# Shaping a nanobody against the YtrA repressor

How does a binder grip a surface where charged side chains, exposed backbone and greasy patches lie side by side? Charges need partners, polar groups need compensation for the water they lose, and hydrocarbon needs a close fit. That is the problem at this site on YtrA, a helix-turn-helix transcriptional repressor from Planctomycetota.

Target: MSGVLFVFFNINTSNGVPVYEQIARQIVFAVANRGIEVGELVPSVRNLSRELAVNPNTVARAYRQLQDSGVLETVRGEGLAVTRGAAQKCKATRKKLVGDRILSVLQEARQSQLTEEEIKSLFNESLATSKKLAAKNRTRK

Starting nanobody: QVQLVESGGGLVQAGGSLRLSCAASGFRSRFIIVYWYRQAPGKEREWVAAISMFSGKTEYADSVKGRFTISRDNAKNTVYLQMNSLKPEDTAVYYCYVENFRDYWGQGTQVTVSA

Computed backbone of the complex, before any changes:
């Protein structure tokens, strides 16, 4: 079993996604990828705010969203922990977020008048390329 | 059962070096930042340096930049403070500190720098 990648964050202020949503999504991806395990505490608001150089209120908002969606829960006196059901929820959310971006690209391709065969060819080529890039990234340290 | 245990203090001549250790255990989150503070007699506790245990990012007080180096060993959950070019004004009790929903302080280790 290869090590679990725990990814924090290039926060991108120019991509149209609010910073709190970017934080929430990266925690979702970390839970889905087992970068944070069930029952494990996430960083405190203060520690993550300092690490990312963002306003504590922005981190708190991301955490409230994750609590509301059942991904995080309060452990009194200790902080916020990944819930028992969070892994399945985060995998589903990750799939939805990735699927939405794939759909967006396919809609752009149709608007650009690419044929069905051109779209399929580009998609298959992109799958092959992404597989090569993923293998290359796993061997880098 | 959170514990922070400092060690490595002692008596040293000015210009000398010491390495302090802070062993951190019992935290349920690995996403902590460890701080060094110091307190000289009759003065308030002052911040010295910090390190993130998950990113390795470091920060230093201006009074120690270039002389002190903070580092970590995540396998041992231990943070080190390498203190070089020590001055008499560095004489203090050195504490490690973590904030994680409450304040956790170590017992302190005495550093004495003789002229």
């Amino acid at each position: 079993m290869s090590g679990v990648l725990f990814v924090f964050f290039n926060i991108n202020t120019s991509n149209g996604v609010p910073v709190y949503e970017q934080i929430a999504r990266q925690i979702v991806f970390a839970v889905a990828n087992r970068g944070i395990e069930v029952g494990e505490l996430v960083p405190s608001v203060r520690n993550l705010s300092r690490e990312l150089a963002v306003n504590p209120n922005t981190v708190a908002r991301a955490y409230r969203q994750l609590q509301d969606s059942g991904v995080l829960e309060t452990v009194r006196g200790e902080g916020l922990a990944v819930t028992r059901g969070a892994a399945q929820k985060c995998k589903a959310t990750r799939k939805k977020l990735v699927g939405d971006r794939i759909l967006s690209v396919l809609q752009e391709a149709r608007q650009s008048q690419l044929t069905e065969e051109e779209i399929k060819s580009l998609f298959n080529e992109s799958l092959a390329t992404s597989k090569k890039l993923a293998a290359k990234n796993r061997t880098r340290k | 059962q959170v514990q922070l245990v400092e060690s490595g203090g002692g008596l040293v001549q000015a210009g000398g070096s010491l390495r302090l250790s802070c062993a951190a255990s019992g935290f349920r989150s690995r996403f902590i930042i460890v701080y060094w503070y110091r307190q000289a007699p009759g003065k308030e506790r002052e911040w010295v340096a910090a390190i993130s245990m998950f990113s390795g990012k470091t920060e230093y007080a201006d009074s120690v930049k270039g002389r002190f180096t903070i580092s970590r060993d995540n396998a041992k959950n231990t943070v080190y403070l390498q203190m070089n070019s020590l001055k008499p004004e560095d004489t203090a009790v050195y504490y490690c500190y973590v904030e994680n929903f409450r304040d956790y302080w170590g017992q302190g280790t005495q550093v004495t720098v003789s002229a």

Every structure and binding effect here is computed, not measured. Numbering runs sequentially along each chain, with no antibody scheme. Each step alters the reference, the best design so far, and is compared with it.

## CDR3 beside the target's Arg46

Is E99Q likely to improve, impair or maintain binding? It likely maintains it, and the reference stands. The binder's Glu99 rests against the target's Arg46, and glutamine keeps that contact while adding a hydrogen bond. With the same reach and no charge, it suggests that a negative charge is dispensable here.

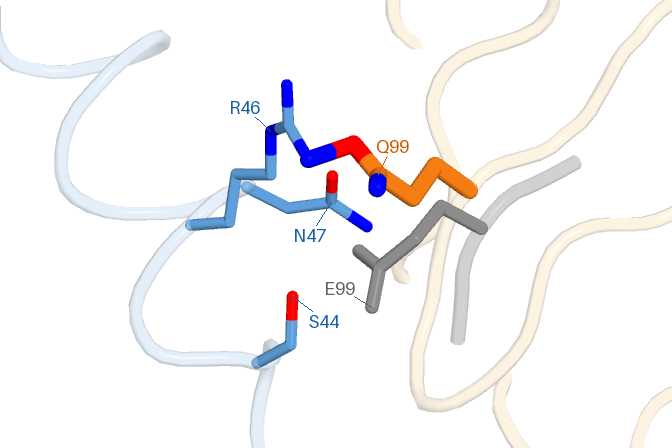
E99Q near the target's Ser44, Arg46 and Asn47, with the old side chain gray, the new one orange and target residues blue. Here and below, any dashes link polar atoms that lie close in one sampled model; the text goes by what most predictions agree on, which may be fewer bonds.

Does E99D compromise binding relative to the reference? Yes, by prediction, so Glu99 stays. The shorter aspartate still touches the target's Arg46, adding a salt bridge to it and a backbone hydrogen bond to Asn47. These gains do not explain the decline, though length may matter more than charge.

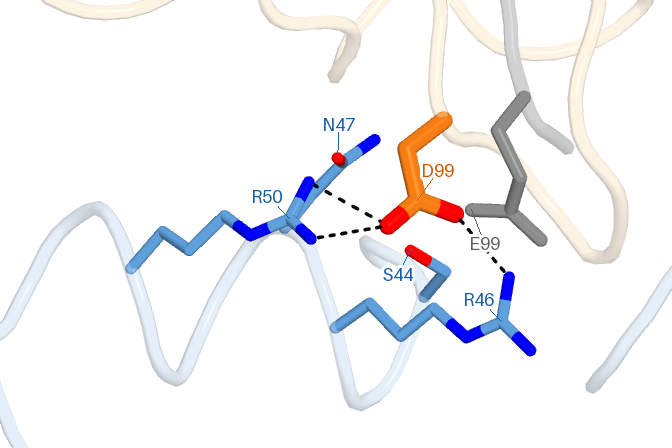
E99D with the target's Ser44, Arg46, Asn47 and Arg50.

## Around the target's Asn47, Arg50 and Glu51

Does F54Y make the binder less effective? Yes, the model finds it less effective, and the swap is dropped. Phe54 in CDR2 lies against the target's Glu51, whereas tyrosine meets Phe6 instead, and the binder's Tyr35 loses its hydrogen bond to the target's Arg50. Accommodating the added hydroxyl may shift the ring and its surroundings.

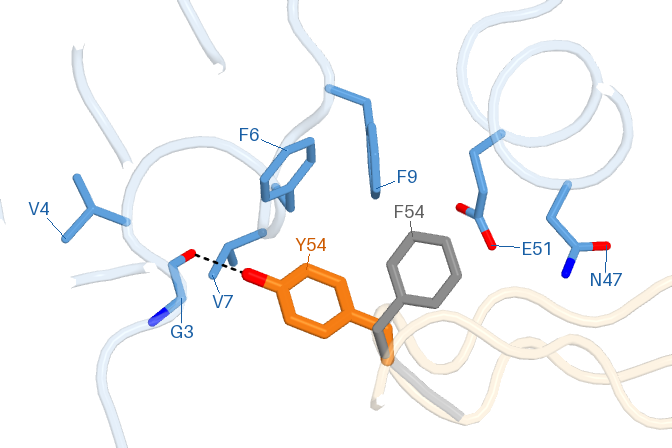
F54Y among the target's Phe6, Val7, Asn47 and Glu51.

What is your estimate for I33L: stronger, weaker or preserved binding? Much weaker, by this estimate, so Ile33 remains. This CDR1 residue sits against the target's Asn47 and Arg50; with leucine, the binder cannot be placed reliably. Since the two side chains are isomers, the position seems sensitive to shape.

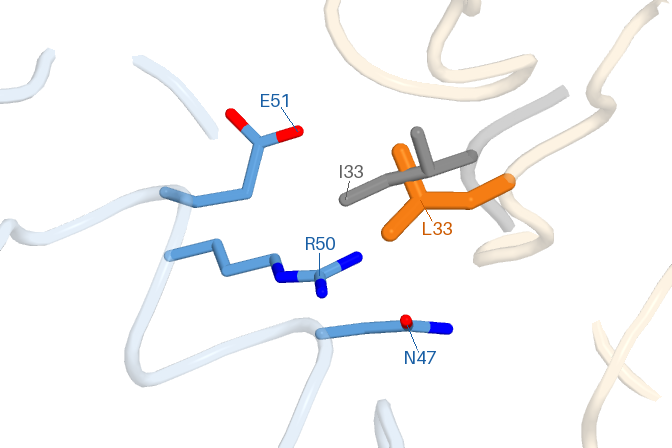
I33L facing the target's Asn47, Arg50 and Glu51.

Would N100G improve, impair or maintain binding? It likely impairs it and is set aside. Asn100 in CDR3 only grazes the target's Ser44 and Asn47, yet the glycine variant has no dependable docking arrangement. Such light contact explains little; glycine may leave the loop too flexible.

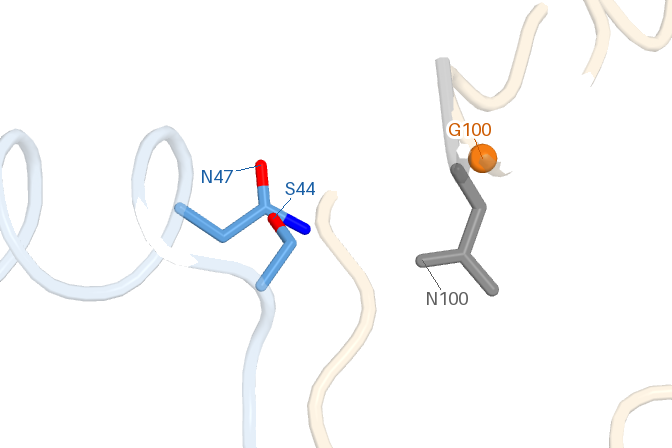
N100G beside the target's Ser44 and Asn47.

Does I33L/E99K compromise binding? Yes, severely in the prediction, and neither swap is kept. The binder's Ile33 and Glu99 touch the target's Arg50 and Arg46 respectively, but the variant's position is uncertain. Lysine could be repelled by Arg46, although I33L already causes a large loss alone, so lysine's share is unknown.

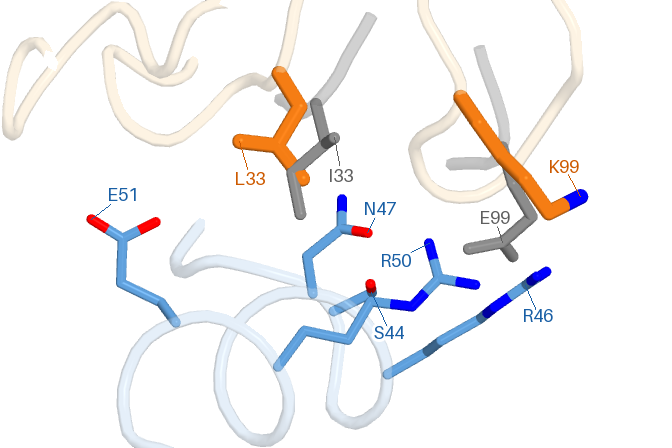
I33L/E99K near the target's Arg46, Asn47 and Arg50.

## CDR1 across the target's surface

Does S29N/F31V leave the binder less effective? Yes, it is predicted to be far less effective, and the reference holds. The binder's Ser29 touches the target's Leu41, while Phe31 covers Phe6, Ile36, Leu41, Val42 and Pro43. The variant yields no trustworthy complex. Valine may leave that greasy patch underfilled in this design, but the swaps cannot be separated.

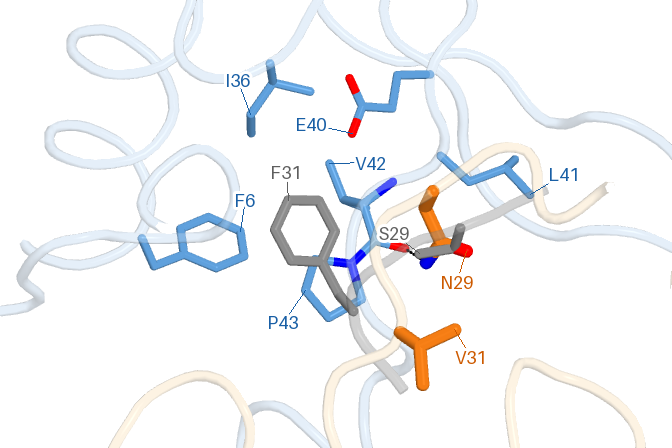
S29N/F31V by the target's Phe6, Ile36, Leu41, Val42 and Pro43.

Would you expect F31L/I33W to strengthen, weaken or preserve binding? It strengthens it, by this estimate, and becomes the reference. Leu31 gives up the phenylalanine's contacts and makes no lasting ones. Trp33 stays against the target's Arg50, as isoleucine did, and adds a hydrogen bond to Glu51 and a backbone one to Asn47. An indole suits such neighbors, offering a broad face to arginine and an NH to carboxylate. The binder's Arg28 and Asn100 also gain hydrogen bonds to the target's backbone, at Leu41 and Ser44. For now, the credit belongs to the pair.

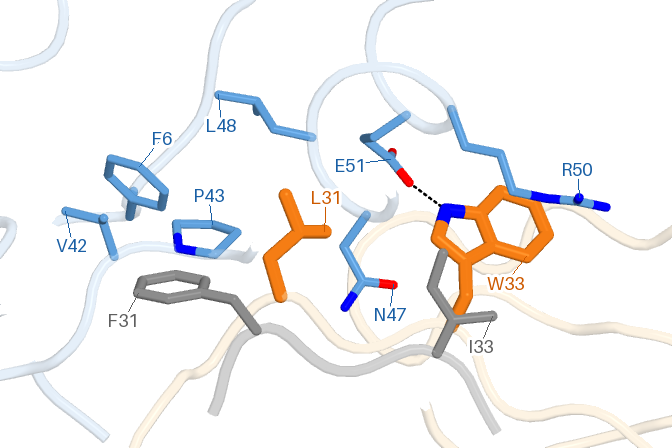
F31L/I33W with the target's Phe6, Pro43, Asn47, Arg50 and Glu51.

Is W33I likely to improve, impair or maintain binding? It likely impairs it greatly, so Trp33 stays. Restoring isoleucine removes the ring that engages the target's Arg50 and Glu51, and the model no longer settles on a placement. This isolates position 33: with leucine at 31, the design appears to depend on tryptophan.

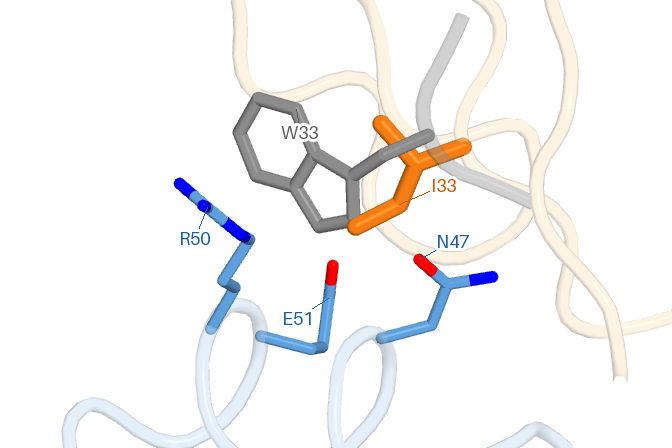
W33I opposite the target's Asn47, Arg50 and Glu51.

Does R30N compromise binding? No, it roughly matches the reference in the prediction, and Arg30 is retained. Arginine forms a salt bridge with the target's Glu40 and a hydrogen bond to the Gly35 backbone; asparagine touches Val4 instead. The binder's Leu31 reaches the target's Asn47, while Arg28, Ser29 and Asn100 lose contacts with Leu41 or Ser44. The salt bridge seems dispensable, perhaps because water competes for it.

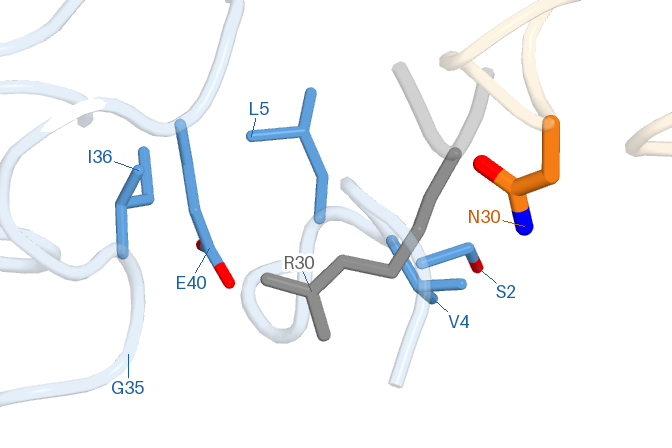
R30N near the target's Val4, Gly35 and Glu40.

## CDR3 between the target's Pro43 and Gly79

Does F101P make the binder less effective? Yes, by computation, and it is discarded. The binder's Phe101 spans the target's Pro43, Ser44, Glu78 and Gly79, while proline reaches only Glu78. Hydrogen bonds from the binder's Arg28, Trp33 and Asn100 also disappear. Proline probably covers too little surface, and its constrained backbone may distort the loop.

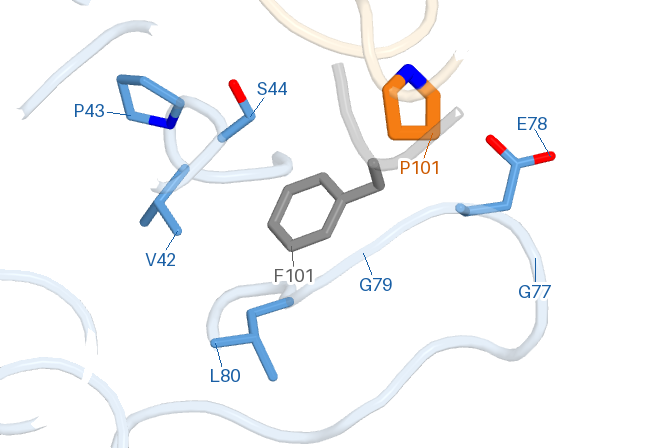
F101P beside the target's Pro43, Ser44, Glu78 and Gly79.

What do you estimate for E59K/F101T: stronger, weaker or preserved binding? Far weaker, by this estimate, leaving the reference unchanged. Glu59 in CDR2 forms a salt bridge with the target's Arg50, and Phe101 covers the patch around Pro43. The variant cannot be docked with confidence. Charge reversal and loss of the ring are both plausible causes, and this step cannot divide the blame.

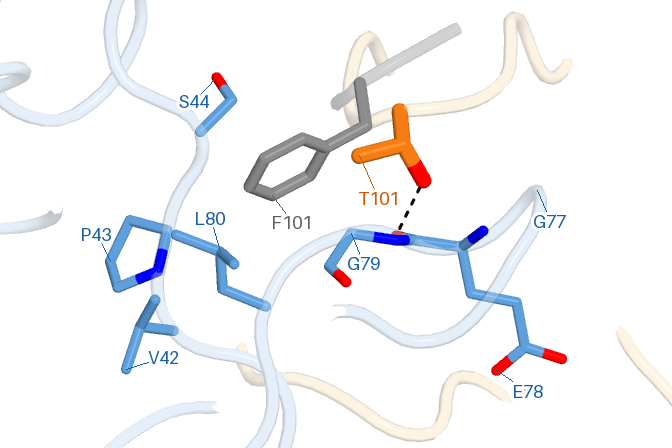
The F101T swap of this pair, near the target's Pro43, Ser44, Glu78 and Gly79.

Would F101W improve, impair or maintain binding? It likely improves it and is carried forward as the reference. Tryptophan keeps phenylalanine's contacts, extends to the target's Val45, Tyr63 and Leu80, and hydrogen-bonds to the backbone of Val42. The site apparently has room for a larger ring and a partner for its NH, consistent with the poorer showing of the smaller residues.

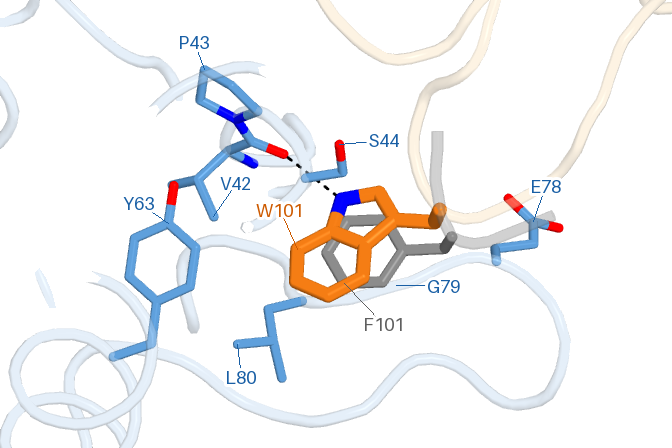
F101W among the target's Val42, Pro43, Tyr63, Glu78 and Leu80.

## CDR2 beside the target's Glu51

Does F54W compromise binding? No, predicted binding is about equal, so Phe54 stays. Phenylalanine now touches the target's Phe6 and Glu51, and tryptophan adds Val7, Pro43 and Leu48. However, the binder's Tyr97 loses its hydrogen bond to the target's Arg46, and Trp101 loses touch with Val45. Gains and losses may cancel, and bulk alone seems not to explain tyrosine's earlier result.

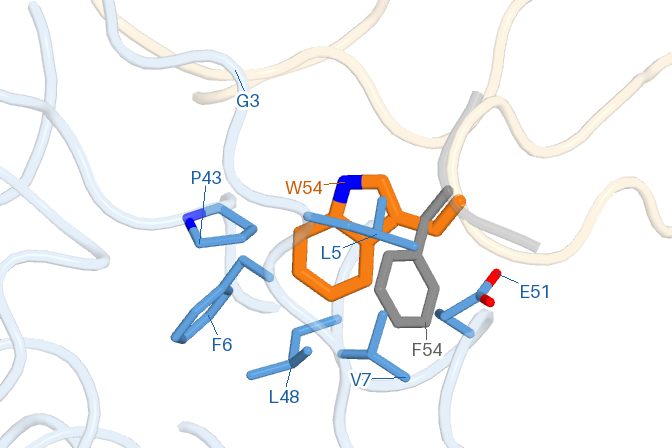
F54W with the target's Phe6, Val7, Pro43, Leu48 and Glu51.

Does S55G leave the binder less effective? No, it is modelled as about equally effective, and the reference stands. The binder's Ser55 hydrogen-bonds to the target's Glu51, which glycine scarcely reaches, and the bond from the binder's Tyr97 to Arg46 also goes. Glu51 still has the binder's Trp33 and Ser52 as partners, which may make Ser55 redundant.

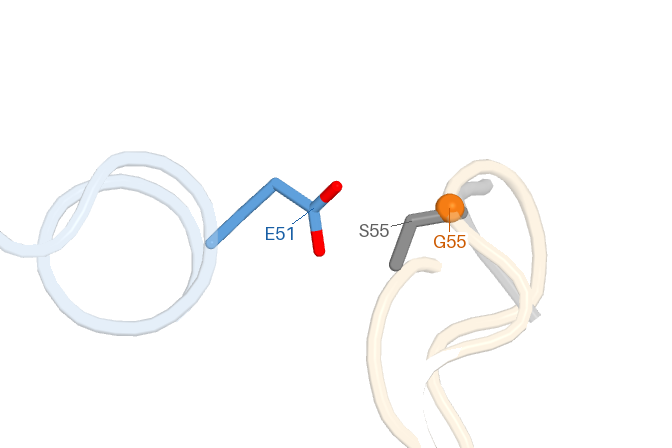
S55G next to the target's Glu51.

## CDR1 on either side of Trp33

Would you expect L31V to strengthen, weaken or preserve binding? It preserves it, by this estimate, and Leu31 is kept. Neither side chain holds a persistent contact with the target. Valine's acceptability here, unlike in S29N/F31V, could reflect support from the tryptophans or the absence of Asn29.

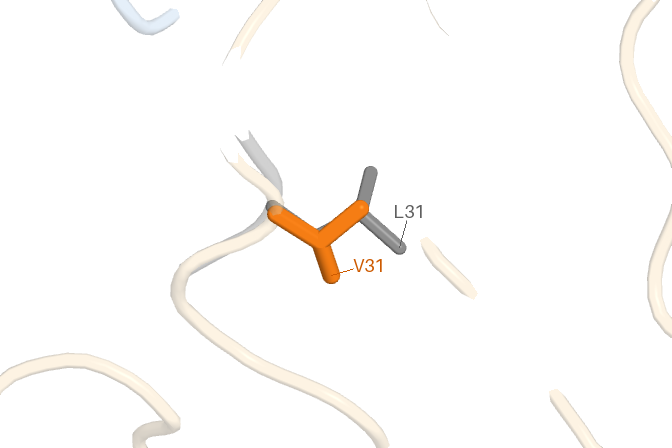
L31V, with no target residue near enough to be drawn.

Is R30K/Y35L likely to improve, impair or maintain binding? It likely maintains it, and the reference is unchanged. Lysine keeps arginine's links to the target's Glu40 and Gly35. Leucine only brushes the target's Arg50, where Tyr35 lay close and made a hydrogen bond. The binder's Leu31 picks up contacts with the target's Pro43, Asn47 and Glu51, while Ile32 leaves Pro43 and Glu51, and Arg28 loosens against Glu78. CDR1 seems able to redistribute its contacts at little net cost.

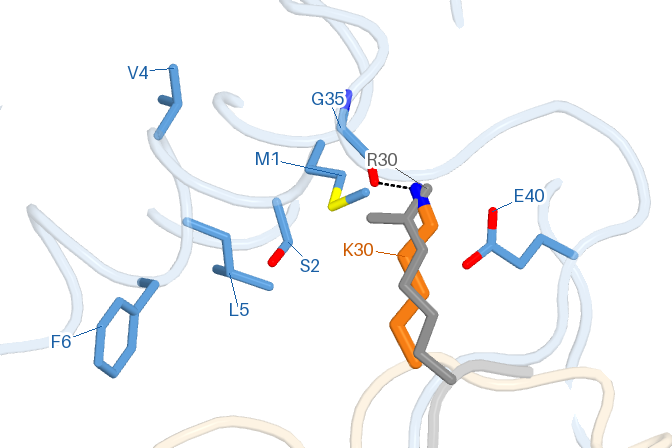
The R30K swap of this pair, near the target's Val4, Gly35 and Glu40.

## What the target asks of a binder

The best design carries F31L/I33W/F101W. It is predicted to bind far better than the starting nanobody, with moderate confidence in the modelled interface.

Final nanobody: QVQLVESGGGLVQAGGSLRLSCAASGFRSRLIWVYWYRQAPGKEREWVAAISMFSGKTEYADSVKGRFTISRDNAKNTVYLQMNSLKPEDTAVYYCYVENWRDYWGQGTQVTVSA

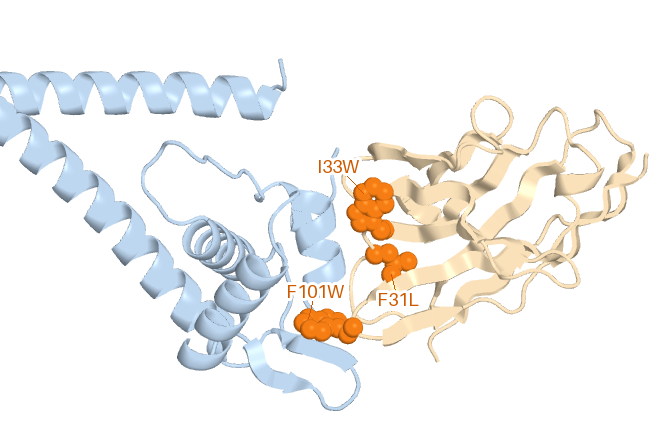
The final complex, with the target pale blue, the binder pale orange and side chains that differ from the start as orange spheres.

The predictions favor two large aromatic anchors that also donate hydrogen bonds. The binder's Trp33 lies against the target's Arg50 and bonds to Glu51. Its Trp101 fills the site bounded by the target's Pro43, Tyr63 and Leu80 and bonds to the Val42 backbone.

Around them, the predictions favor glutamate or glutamine at binder position 99, asparagine over glycine at 100, and phenylalanine or tryptophan at 54. Glu59 is a sensible partner for the target's Arg50, though it is never tested alone. Positions 30, 31, 35 and 55 tolerate the changes tried once Trp33 is present.

The predictions disfavor leucine or isoleucine in place of Trp33, small residues at 101, aspartate at 99 and tyrosine at 54. Lysine facing the target's arginines is suspect, but appears only alongside other damaging or doubtful swaps. Extra contacts alone do not assure better predicted binding; this surface seems to reward rings that match both its shape and its polar groups.